User: The target is the NIF system FeS cluster assembly NifU C-terminal domain-containing protein.

Target sequence: MEQMVDDITDMYRSQIRLQMNEEASRRLQEVIDPREDARVLALSLVQLVGGSDFEVGGEMIHPDLVPALMARLGEVRAALTSHEGSITVREARIDGSTIHLVVGLDGACVACGAAPGTLSGIQNDLLADSAIQTVQFDEGILEHFDGIVRDFMIEKSGVTFC

Starting nanobody, numbered sequentially like the target: EVQLVESGGGLVQPGGSLRLSCAASGFLVSKLNMAWFRQAPGKEREFVAESIRGGSTDYGASVVGRFTMSRDDSKNTVYLQMNSLRAEDTAVYYCAAIKYDYFFDRTEYWGQGTLVTVSS

A model of the two together, with the target as the first chain:
């Protein structure tokens, strides 16, 4: 177990360093509007989810929901924007004062940027918000991992799928 | 400001039982992987149990079948129920919270430990 984790960490760290190079970080700073981030961060996630209808597809999702979630991301946001991708919300539900999310990635992120640490980073950053009780990823993302990494993601990483 | 505080250690006879508690603050136990480790004097720290967030619980070979780990989200606490204790179980028991960051580095938060002594 420890050796497999070390091997995965080394492989993934190399990929992340290439993606998170100084150029990618500078590009992120150029596209982020701090005032827009502040605006969407102030919105209630419960109300954004309540104003969305996930049964009819993404066009009925409140236009500020994804921006509000993206504004909560740390370093992983740079990786997503360097591939011109974002998270998607496949499902969400309200549970009192909190929400439960099922998220996906844009196709570009799935093909190139859906590395194990990207999923962990998204989940860690979103779960830091007390209004978000759970975050799961669409299990289709697992198709992009080889068997060893897939097994680790399912069994040990703490990233959850549905 | 992440804190883990273990309690429930003490002296117990062989064959006895003991329940350890780990109270967490600064995060919700439901949102991280939680684990127990132990360290006997002069030995390396040994894996005891790990509860994967949203997943299964794994046990070390030396304790499987005798120890049970559980969570109580309402009290933000994890437990280690230790049954059929043996002298070899004598150790300081540590609670840990574990996550993998964006760089896929393992981040570990540790408690200060609680002493369990199994002796006649």
């Amino acid at each position: 177990m420890e050796q497999m984790v070390d091997d995965i960490t080394d492989m993934y760290r190399s990929q992340i360093r290439l993606q998170m190079n100084e150029e990618a970080s500078r590009r992120l700073q150029e596209v982020i509007d701090p005032r827009e981030d502040a605006r969407v961060l102030a919105l209630s996630l419960v109300q954004l989810v309540g104003g969305s209808d996930f049964e009819v597809g993404g066009e009925m999702i409140h236009p500020d929901l994804v921006p509000a979630l993206m504004a909560r991301l740390g370093e992983v946001r740079a990786a997503l924007t360097s591939h011109e991708g974002s998270i998607t919300v496949r499902e969400a539900r309200i549970d009192g004062s909190t929400i439960h999310l099922v998220v996906g990635l844009d196709g570009a992120c799935v093909a190139c940027g859906a590395a194990p640490g990207t999923l962990s980073g998204i989940q860690n950053d979103l779960l830091a918000d007390s209004a978000i009780q759970t975050v799961q990823f669409d299990e289709g993302i697992l198709e992009h991992f080889d068997g060893i990494v897939r097994d680790f993601m399912i069994e040990k990483s703490g990233v959850t799928f549905c | 400001e992440v804190q883990l505080v273990e309690s429930g250690g003490g002296l117990v006879q062989p064959g006895g039982s003991l329940r350890l508690s780990c109270a967490a603050s600064g995060f919700l136990v439901s949102k991280l992987n939680m684990a127990w480790f132990r360290q006997a004097p002069g030995k390396e720290r040994e894996f005891v149990a790990e509860s994967i967030r949203g997943g299964s619980t794994d046990y070390g070979a030396s304790v499987v079948g005798r120890f049970t780990m559980s969570r109580d989200d309402s009290k933000n606490t994890v437990y280690l129920q230790m049954n059929s204790l043996r002298a070899e179980d004598t150790a300081v028991y540590y609670c840990a919270a574990i996550k993998y960051d964006y760089f896929f580095d393992r981040t570990e938060y540790w408690g200060q430990g609680t002493l369990v002594t199994v002796s006649s």

Expert: Every structure and binding outcome here comes from computation rather than experiment.

User: The first trial makes I52P and D101F in the binder. Ile52 in CDR2 packs against target Lys156, while Asp101 in CDR3 only grazes Gly117, Ser120 and Asn124. Do these changes compromise predicted recognition?

Expert: Yes, severely, and no reliable complex emerges. Proline may distort CDR2, or phenylalanine may be too bulky at 101. The starting design remains the parent sequence, the best so far, on which each trial builds.

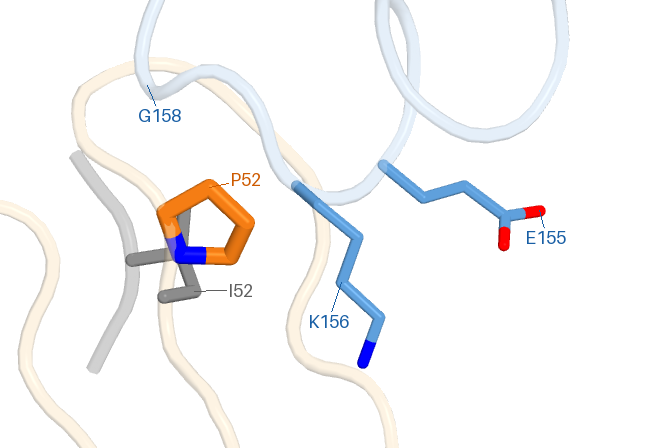
I52P near target Glu155, Lys156 and Gly158, with the old side chain gray, the new one orange and target residues blue. Throughout, dashed lines are the polar contacts of just the one model drawn; the description keeps to bonds found in a majority of the models.

User: Next are K31Y and I52Q. Lys31 in CDR1 hydrogen-bonds to the backbone of target Leu127 and Ile132 and packs on Leu127, while Ile52 rests on Lys156. Would this variant be expected to bind less well than the parent sequence?

Expert: Yes, far less well, with no dependable pose predicted. Tyrosine probably cannot mimic the lysine amine's bonds to backbone carbonyls, and glutamine makes a nonpolar contact polar.

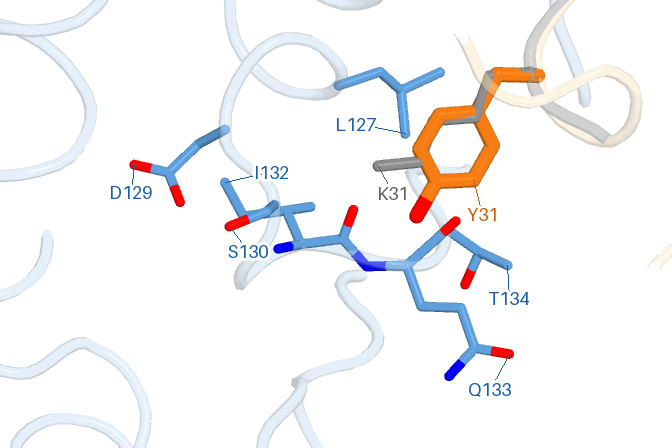
K31Y, laid onto the parent's pose, near target Leu127, Asp129 and Ile132.

User: Consider D101L, Y102K, F104H and D105V in CDR3. Asp101 hardly meets the target, but Tyr102 packs against its Ile16, Met20, Glu75, Val76, Ala79 and Thr118. Phe104 touches Thr9, Pro116 and Phe152, and Asp105 forms a salt bridge with Arg13. Is the binder improved?

Expert: It appears not; predicted binding worsens sharply, and the binder's placement is uncertain. Putting charged or polar groups on largely nonpolar surfaces while removing a salt bridge could explain it.

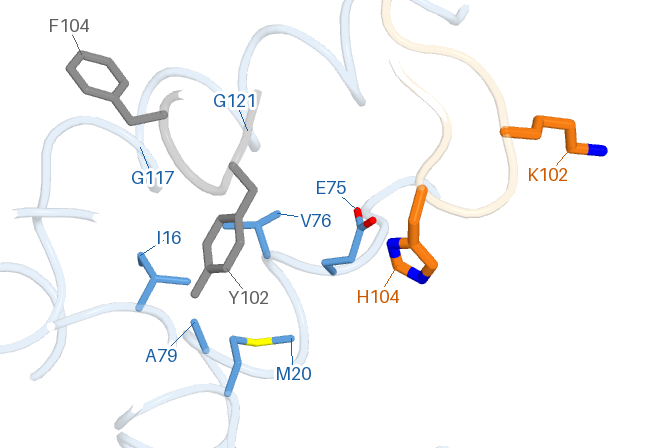
Y102K and F104H, laid onto the parent's pose, near target Ile16, Met20, Val76 and Gly117.

User: Suppose D58Q and Y100E were present. Asp58 in CDR2 forms a salt bridge with target Lys156. Tyr100 in CDR3 packs on Phe152 and Ser157, and its backbone hydrogen-bonds to Asn124. Would this become a poorer binder?

Expert: Yes, a much poorer one is predicted, without a trustworthy pose. Glutamine lacks the charge to pair with Lys156, and glutamate seems a poor substitute for a ring against Phe152.

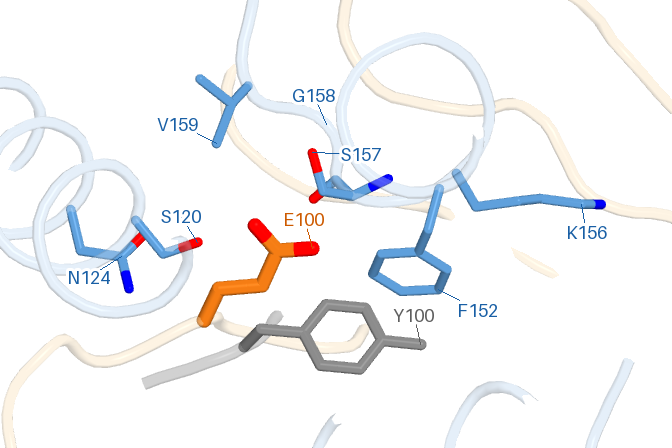
Y100E, laid onto the parent's pose, near target Asn124, Phe152 and Ser157.

User: Take D58G and F103Y. Asp58 pairs with target Lys156, and Phe103 in CDR3 lies against Ile16 and Arg17. Predict the consequence for target engagement.

Expert: Probably far weaker engagement; the modelled complex does not settle. Losing the acid at 58 again is a plausible cause, though the tyrosine's effect cannot be separated from it.

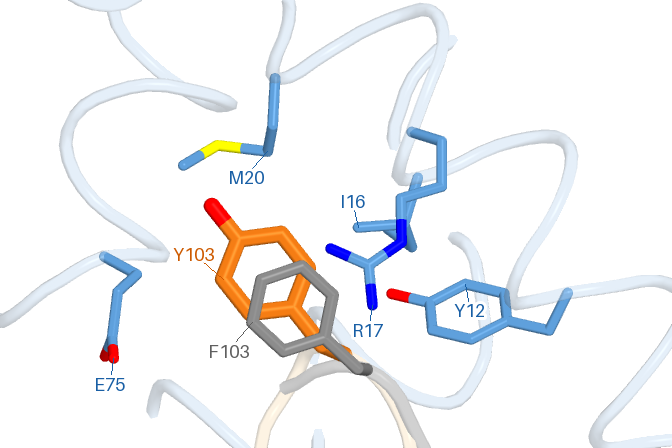
F103Y, laid onto the parent's pose, near target Ile16, Arg17 and Glu75.

User: Now R53H and F104Y. Arg53 in CDR2 packs on target Gln123 and Gly158, hydrogen-bonding to the former and to the latter's backbone. Phe104 contacts Thr9, Pro116 and Phe152. Which is predicted to bind more tightly, variant or parent sequence?

Expert: The parent sequence, by a wide margin, and the variant has no convincing pose. Histidine may be too short for arginine's hydrogen bonds, and a hydroxyl may suit the nonpolar site at 104 poorly.

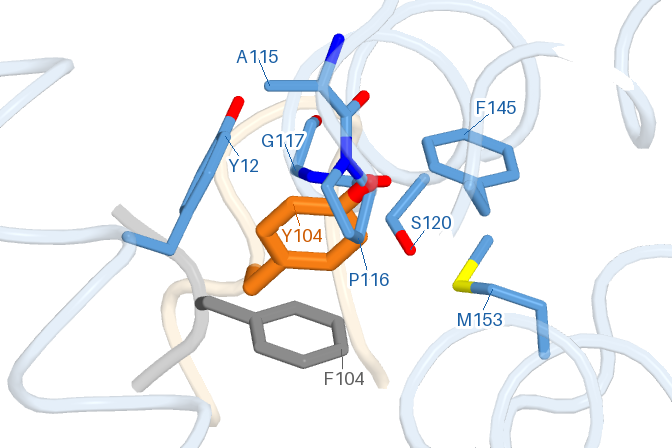
F104Y, laid onto the parent's pose, near target Pro116, Gly117 and Phe145.

User: Next come Y100F and D101N. Tyr100 packs on target Phe152 and Ser157, with a backbone bond to Asn124, and Asp101 brushes Gly117, Ser120 and Asn124. Do they compromise predicted recognition?

Expert: Yes, though less severely than the earlier changes, and again the pose is unreliable. The contacts do not explain it, since phenylalanine keeps both ring and backbone and Asp101 contributes little contact.

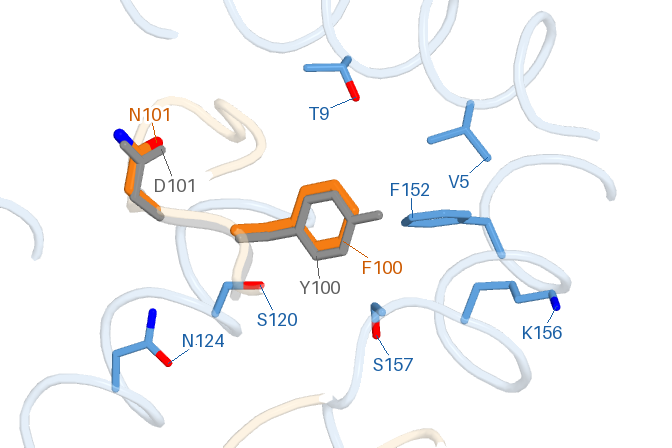
Y100F and D101N near target Ser120, Asn124 and Phe152.

User: Consider N33K and Y100E. Asn33 in CDR1 hydrogen-bonds to the backbone of target Lys156, and Tyr100 lies on Phe152 and Ser157. Would this variant be expected to bind less well?

Expert: Yes, much less well, and no credible arrangement is predicted. The ring at 100 is lost again, and a long, positive side chain may be unwelcome beside Lys156.

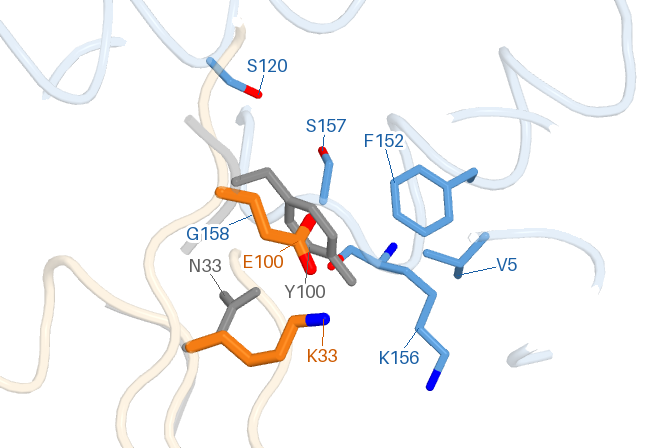
N33K and Y100E, laid onto the parent's pose, near target Phe152, Lys156 and Ser157.

User: Take N33R, R53S, F103Y and F104Y. Asn33 bonds to the backbone of target Lys156, and Arg53 to Gln123 and Gly158. Phe103 touches Ile16 and Arg17, and Phe104 touches Thr9, Pro116 and Phe152. Is the binder improved?

Expert: It appears not; predicted binding falls steeply, leaving no reliable pose. Several suspects recur: positive charge at 33, a shorter side chain at 53 and a hydroxyl at 104.

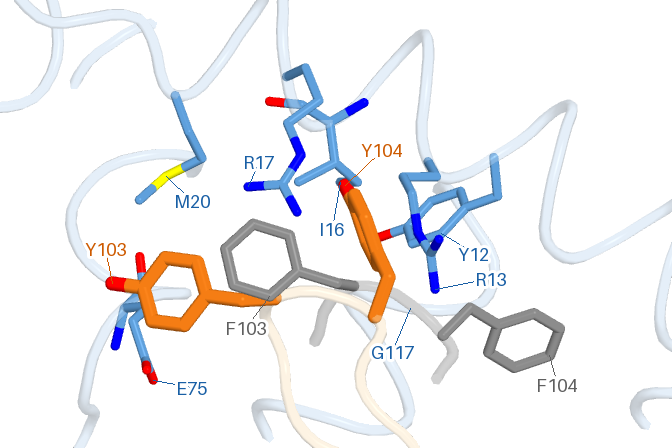
F103Y and F104Y, laid onto the parent's pose, near target Ile16, Arg17 and Gly117.

User: Suppose Y102F and F104M were present. Tyr102 sits among target Ile16, Met20, Glu75, Val76, Ala79 and Thr118, and Phe104 against Thr9, Pro116 and Phe152. Would this become a poorer binder?

Expert: No, a better one is predicted, and both changes enter the parent sequence. Phe102 keeps most of tyrosine's neighbors, trading Ile16 for Gly117. Met104 packs on Pro116, Gly117 and Phe152. Nonpolar side chains may fit more closely around Gly117, which has no side chain to hold them off, but neither change can take sole credit.

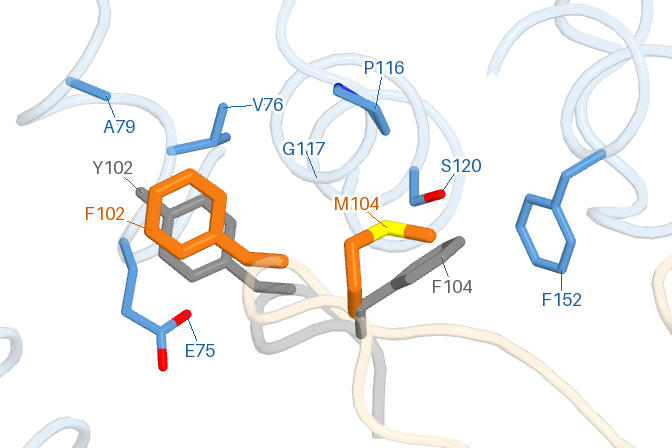
Y102F and F104M near target Val76, Pro116, Gly117 and Phe152.

User: Now F103Y and D105E. In the current parent sequence, Phe103 only skims target Glu75, while Asp105 packs on Arg13 and forms a salt bridge with it. Predict the consequence for engagement.

Expert: Probably stronger engagement, so both are carried forward. Tyr103 hydrogen-bonds to Glu75, packs on Ile16, Arg17, Met20 and Glu75, and bonds to Arg13 through its backbone. Glu105 still touches Arg13 but pairs with Arg17. The hydroxyl and the longer acid may both help. The earlier setbacks with F103Y may therefore reflect its companion changes or the different parent sequence.

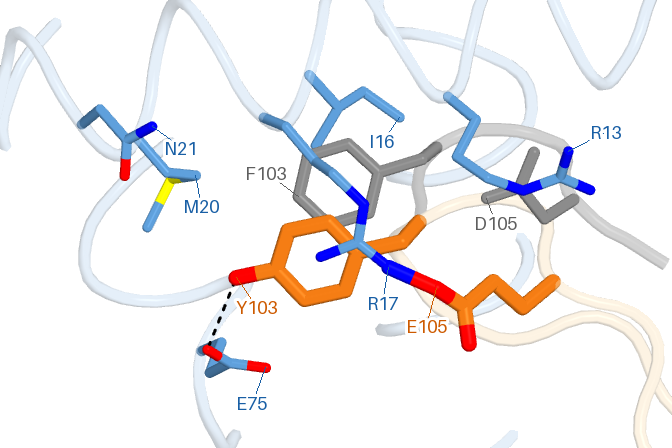
F103Y and D105E near target Arg13, Arg17 and Glu75.

User: Next are G54A and F102W. Gly54 in CDR2 grazes target Thr160, and Phe102 now contacts Ile16, Met20, Glu75, Val76, Ala79, Gly117 and Thr118. Which is predicted to bind more tightly, variant or parent sequence?

Expert: The parent sequence, by far. Ala54 packs on Thr160 and Trp102 keeps the same neighbors, but binder Tyr103 loses its packing on Arg17 and Met20. The larger ring may displace the loop, or alanine may strain a turn that favors glycine.

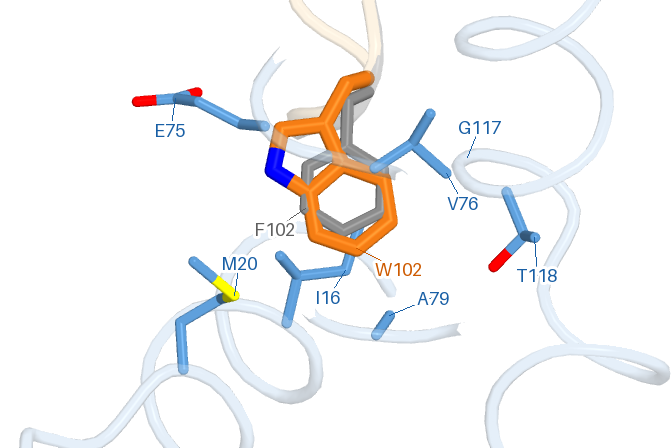
F102W near target Ile16, Met20, Val76 and Thr118.

User: Consider N33S, D58E, K99R and E108Y. Asn33 now only brushes target Lys156, Ser157 and Gly158, and Asp58 hardly reaches Lys156. In CDR3, Lys99 grazes Asn124, and Glu108 has no lasting contact. Do these changes compromise predicted recognition?

Expert: No, predicted recognition improves, and all four join the parent sequence. Glu58 restores the salt bridge with Lys156, and Arg99 packs on Asn124. Ser33 just skims Gly158, and Tyr108 makes no consistent contact. Binder Lys31 gains a bond to the backbone of Asp129, while Arg53 stops packing on Gln123 and Tyr103 on Met20. Greater reach at 58 and 99 may explain the gain, though no change is isolated.

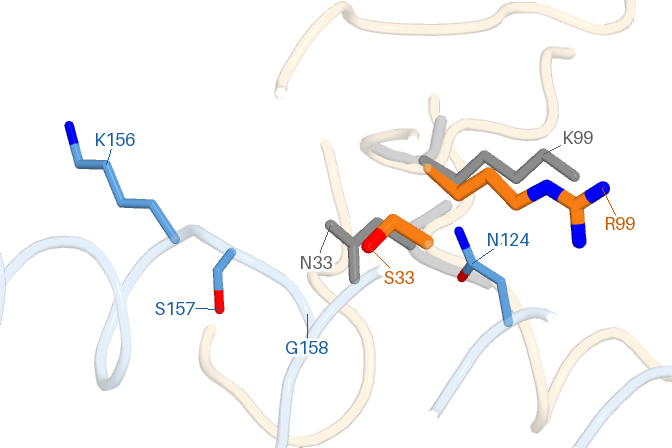
N33S and K99R near target Asn124, Lys156 and Gly158.

User: Take R99Y and Y103F. Arg99 lies against target Asn124, and Tyr103 packs on Glu75 and hydrogen-bonds to it. Would this variant be expected to bind less well?

Expert: Yes, far less well, and the modelled pose shifts. Tyr99 still packs on Asn124, but Phe103 leaves Glu75, resting on Arg17 with a backbone bond to Arg13. The missing hydroxyl is a likely cause, although R99Y may contribute.

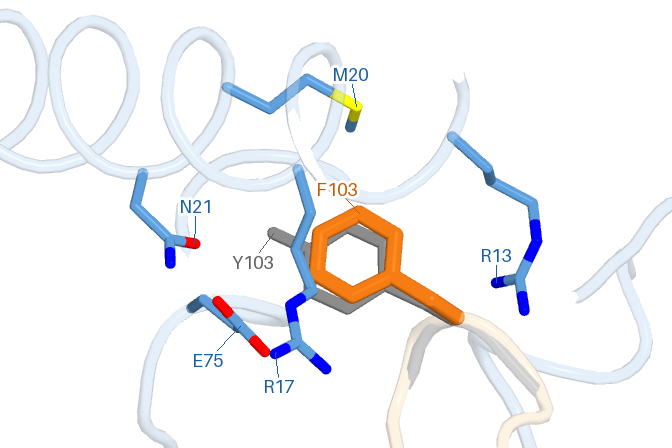
Y103F near target Arg13, Arg17 and Glu75, with the old binder laid onto the new pose.

User: Now I52T, R99Y, Y103A and M104Y. Ile52 packs on target Lys156 and Arg99 on Asn124, Tyr103 bonds to Glu75, and Met104 covers Pro116, Gly117 and Phe152. Is the binder improved?

Expert: It appears not; predicted binding drops greatly, with no dependable complex. Alanine removes both ring and hydroxyl at 103, and tyrosine at 104 again accompanies a loss. Any of the four could contribute.

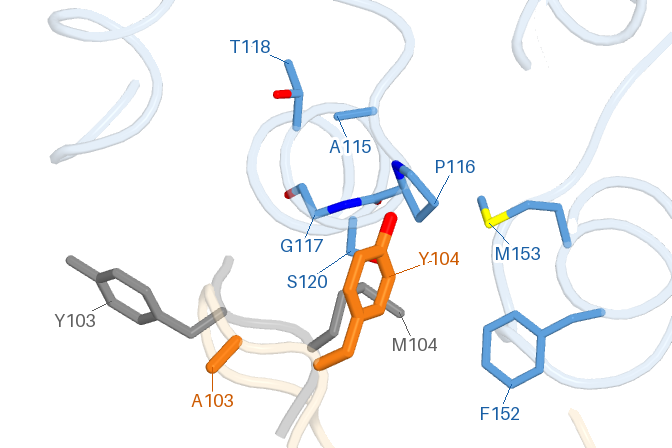
Y103A and M104Y, laid onto the parent's pose, near target Pro116, Gly117 and Phe152.

User: Suppose I52T and Y103F were present. Ile52 rests on target Lys156, and Tyr103 packs against and bonds to Glu75. Would this become a poorer binder?

Expert: Yes, a far poorer one is predicted, and its pose is uncertain. Phenylalanine cannot hydrogen-bond to Glu75, and threonine offers less nonpolar surface to Lys156. Either loss may matter.

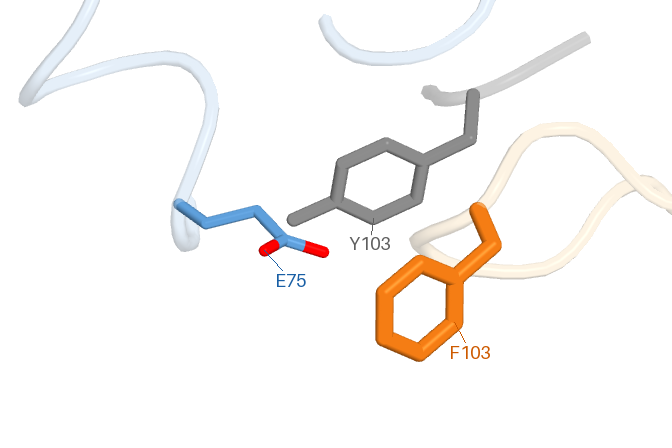
Y103F, laid onto the parent's pose, near target Glu75.

User: Which design comes out best, and what does this target want?

Expert: The best carries N33S, D58E, K99R, Y102F, F103Y, F104M, D105E and E108Y. It is predicted to bind far better than the start, with moderate confidence in the interface.

Final sequence: EVQLVESGGGLVQPGGSLRLSCAASGFLVSKLSMAWFRQAPGKEREFVAESIRGGSTEYGASVVGRFTMSRDDSKNTVYLQMNSLRAEDTAVYYCAAIRYDFYMERTYYWGQGTLVTVSS

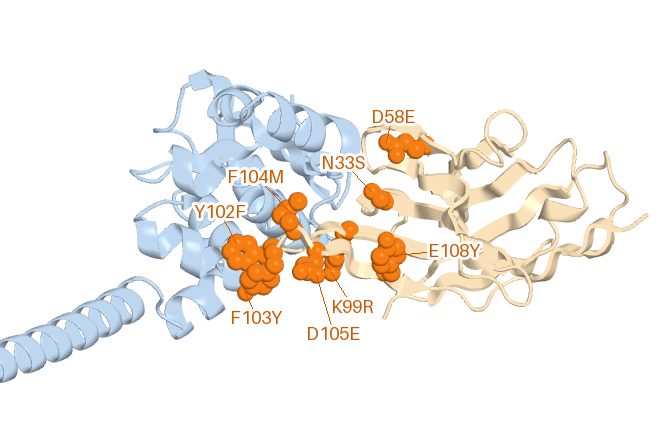
The final complex, with the target pale blue, the binder pale orange and changed side chains as orange spheres.

The predictions favor a ring-rich CDR3. Binder Tyr100 lies on target Phe152 and Ser157, Phe102 on Glu75, Val76, Ala79, Gly117 and Thr118, and flexible, nonpolar Met104 on Pro116, Gly117 and Phe152. Tyr103 supplies a hydroxyl for Glu75.

Around this core they favor long, charged side chains: binder Lys31 for the backbone of target Leu127, Asp129 and Ile132, Arg53 for Gln123 and Gly158, and Arg99 against Asn124. Target Lys156 is best met by an acid at 58 and by nonpolar Ile52. Ser33, Glu105 and Tyr108 make no firm contact in the final model.

The predictions disfavor positive charge at binder position 33, proline or polar residues at 52, shortening 53, neutralizing 58, glutamate at 100, lysine or tryptophan at 102, losing the hydroxyl at 103, and polar rings at 104. Every trial combines changes, so each preference remains an inference.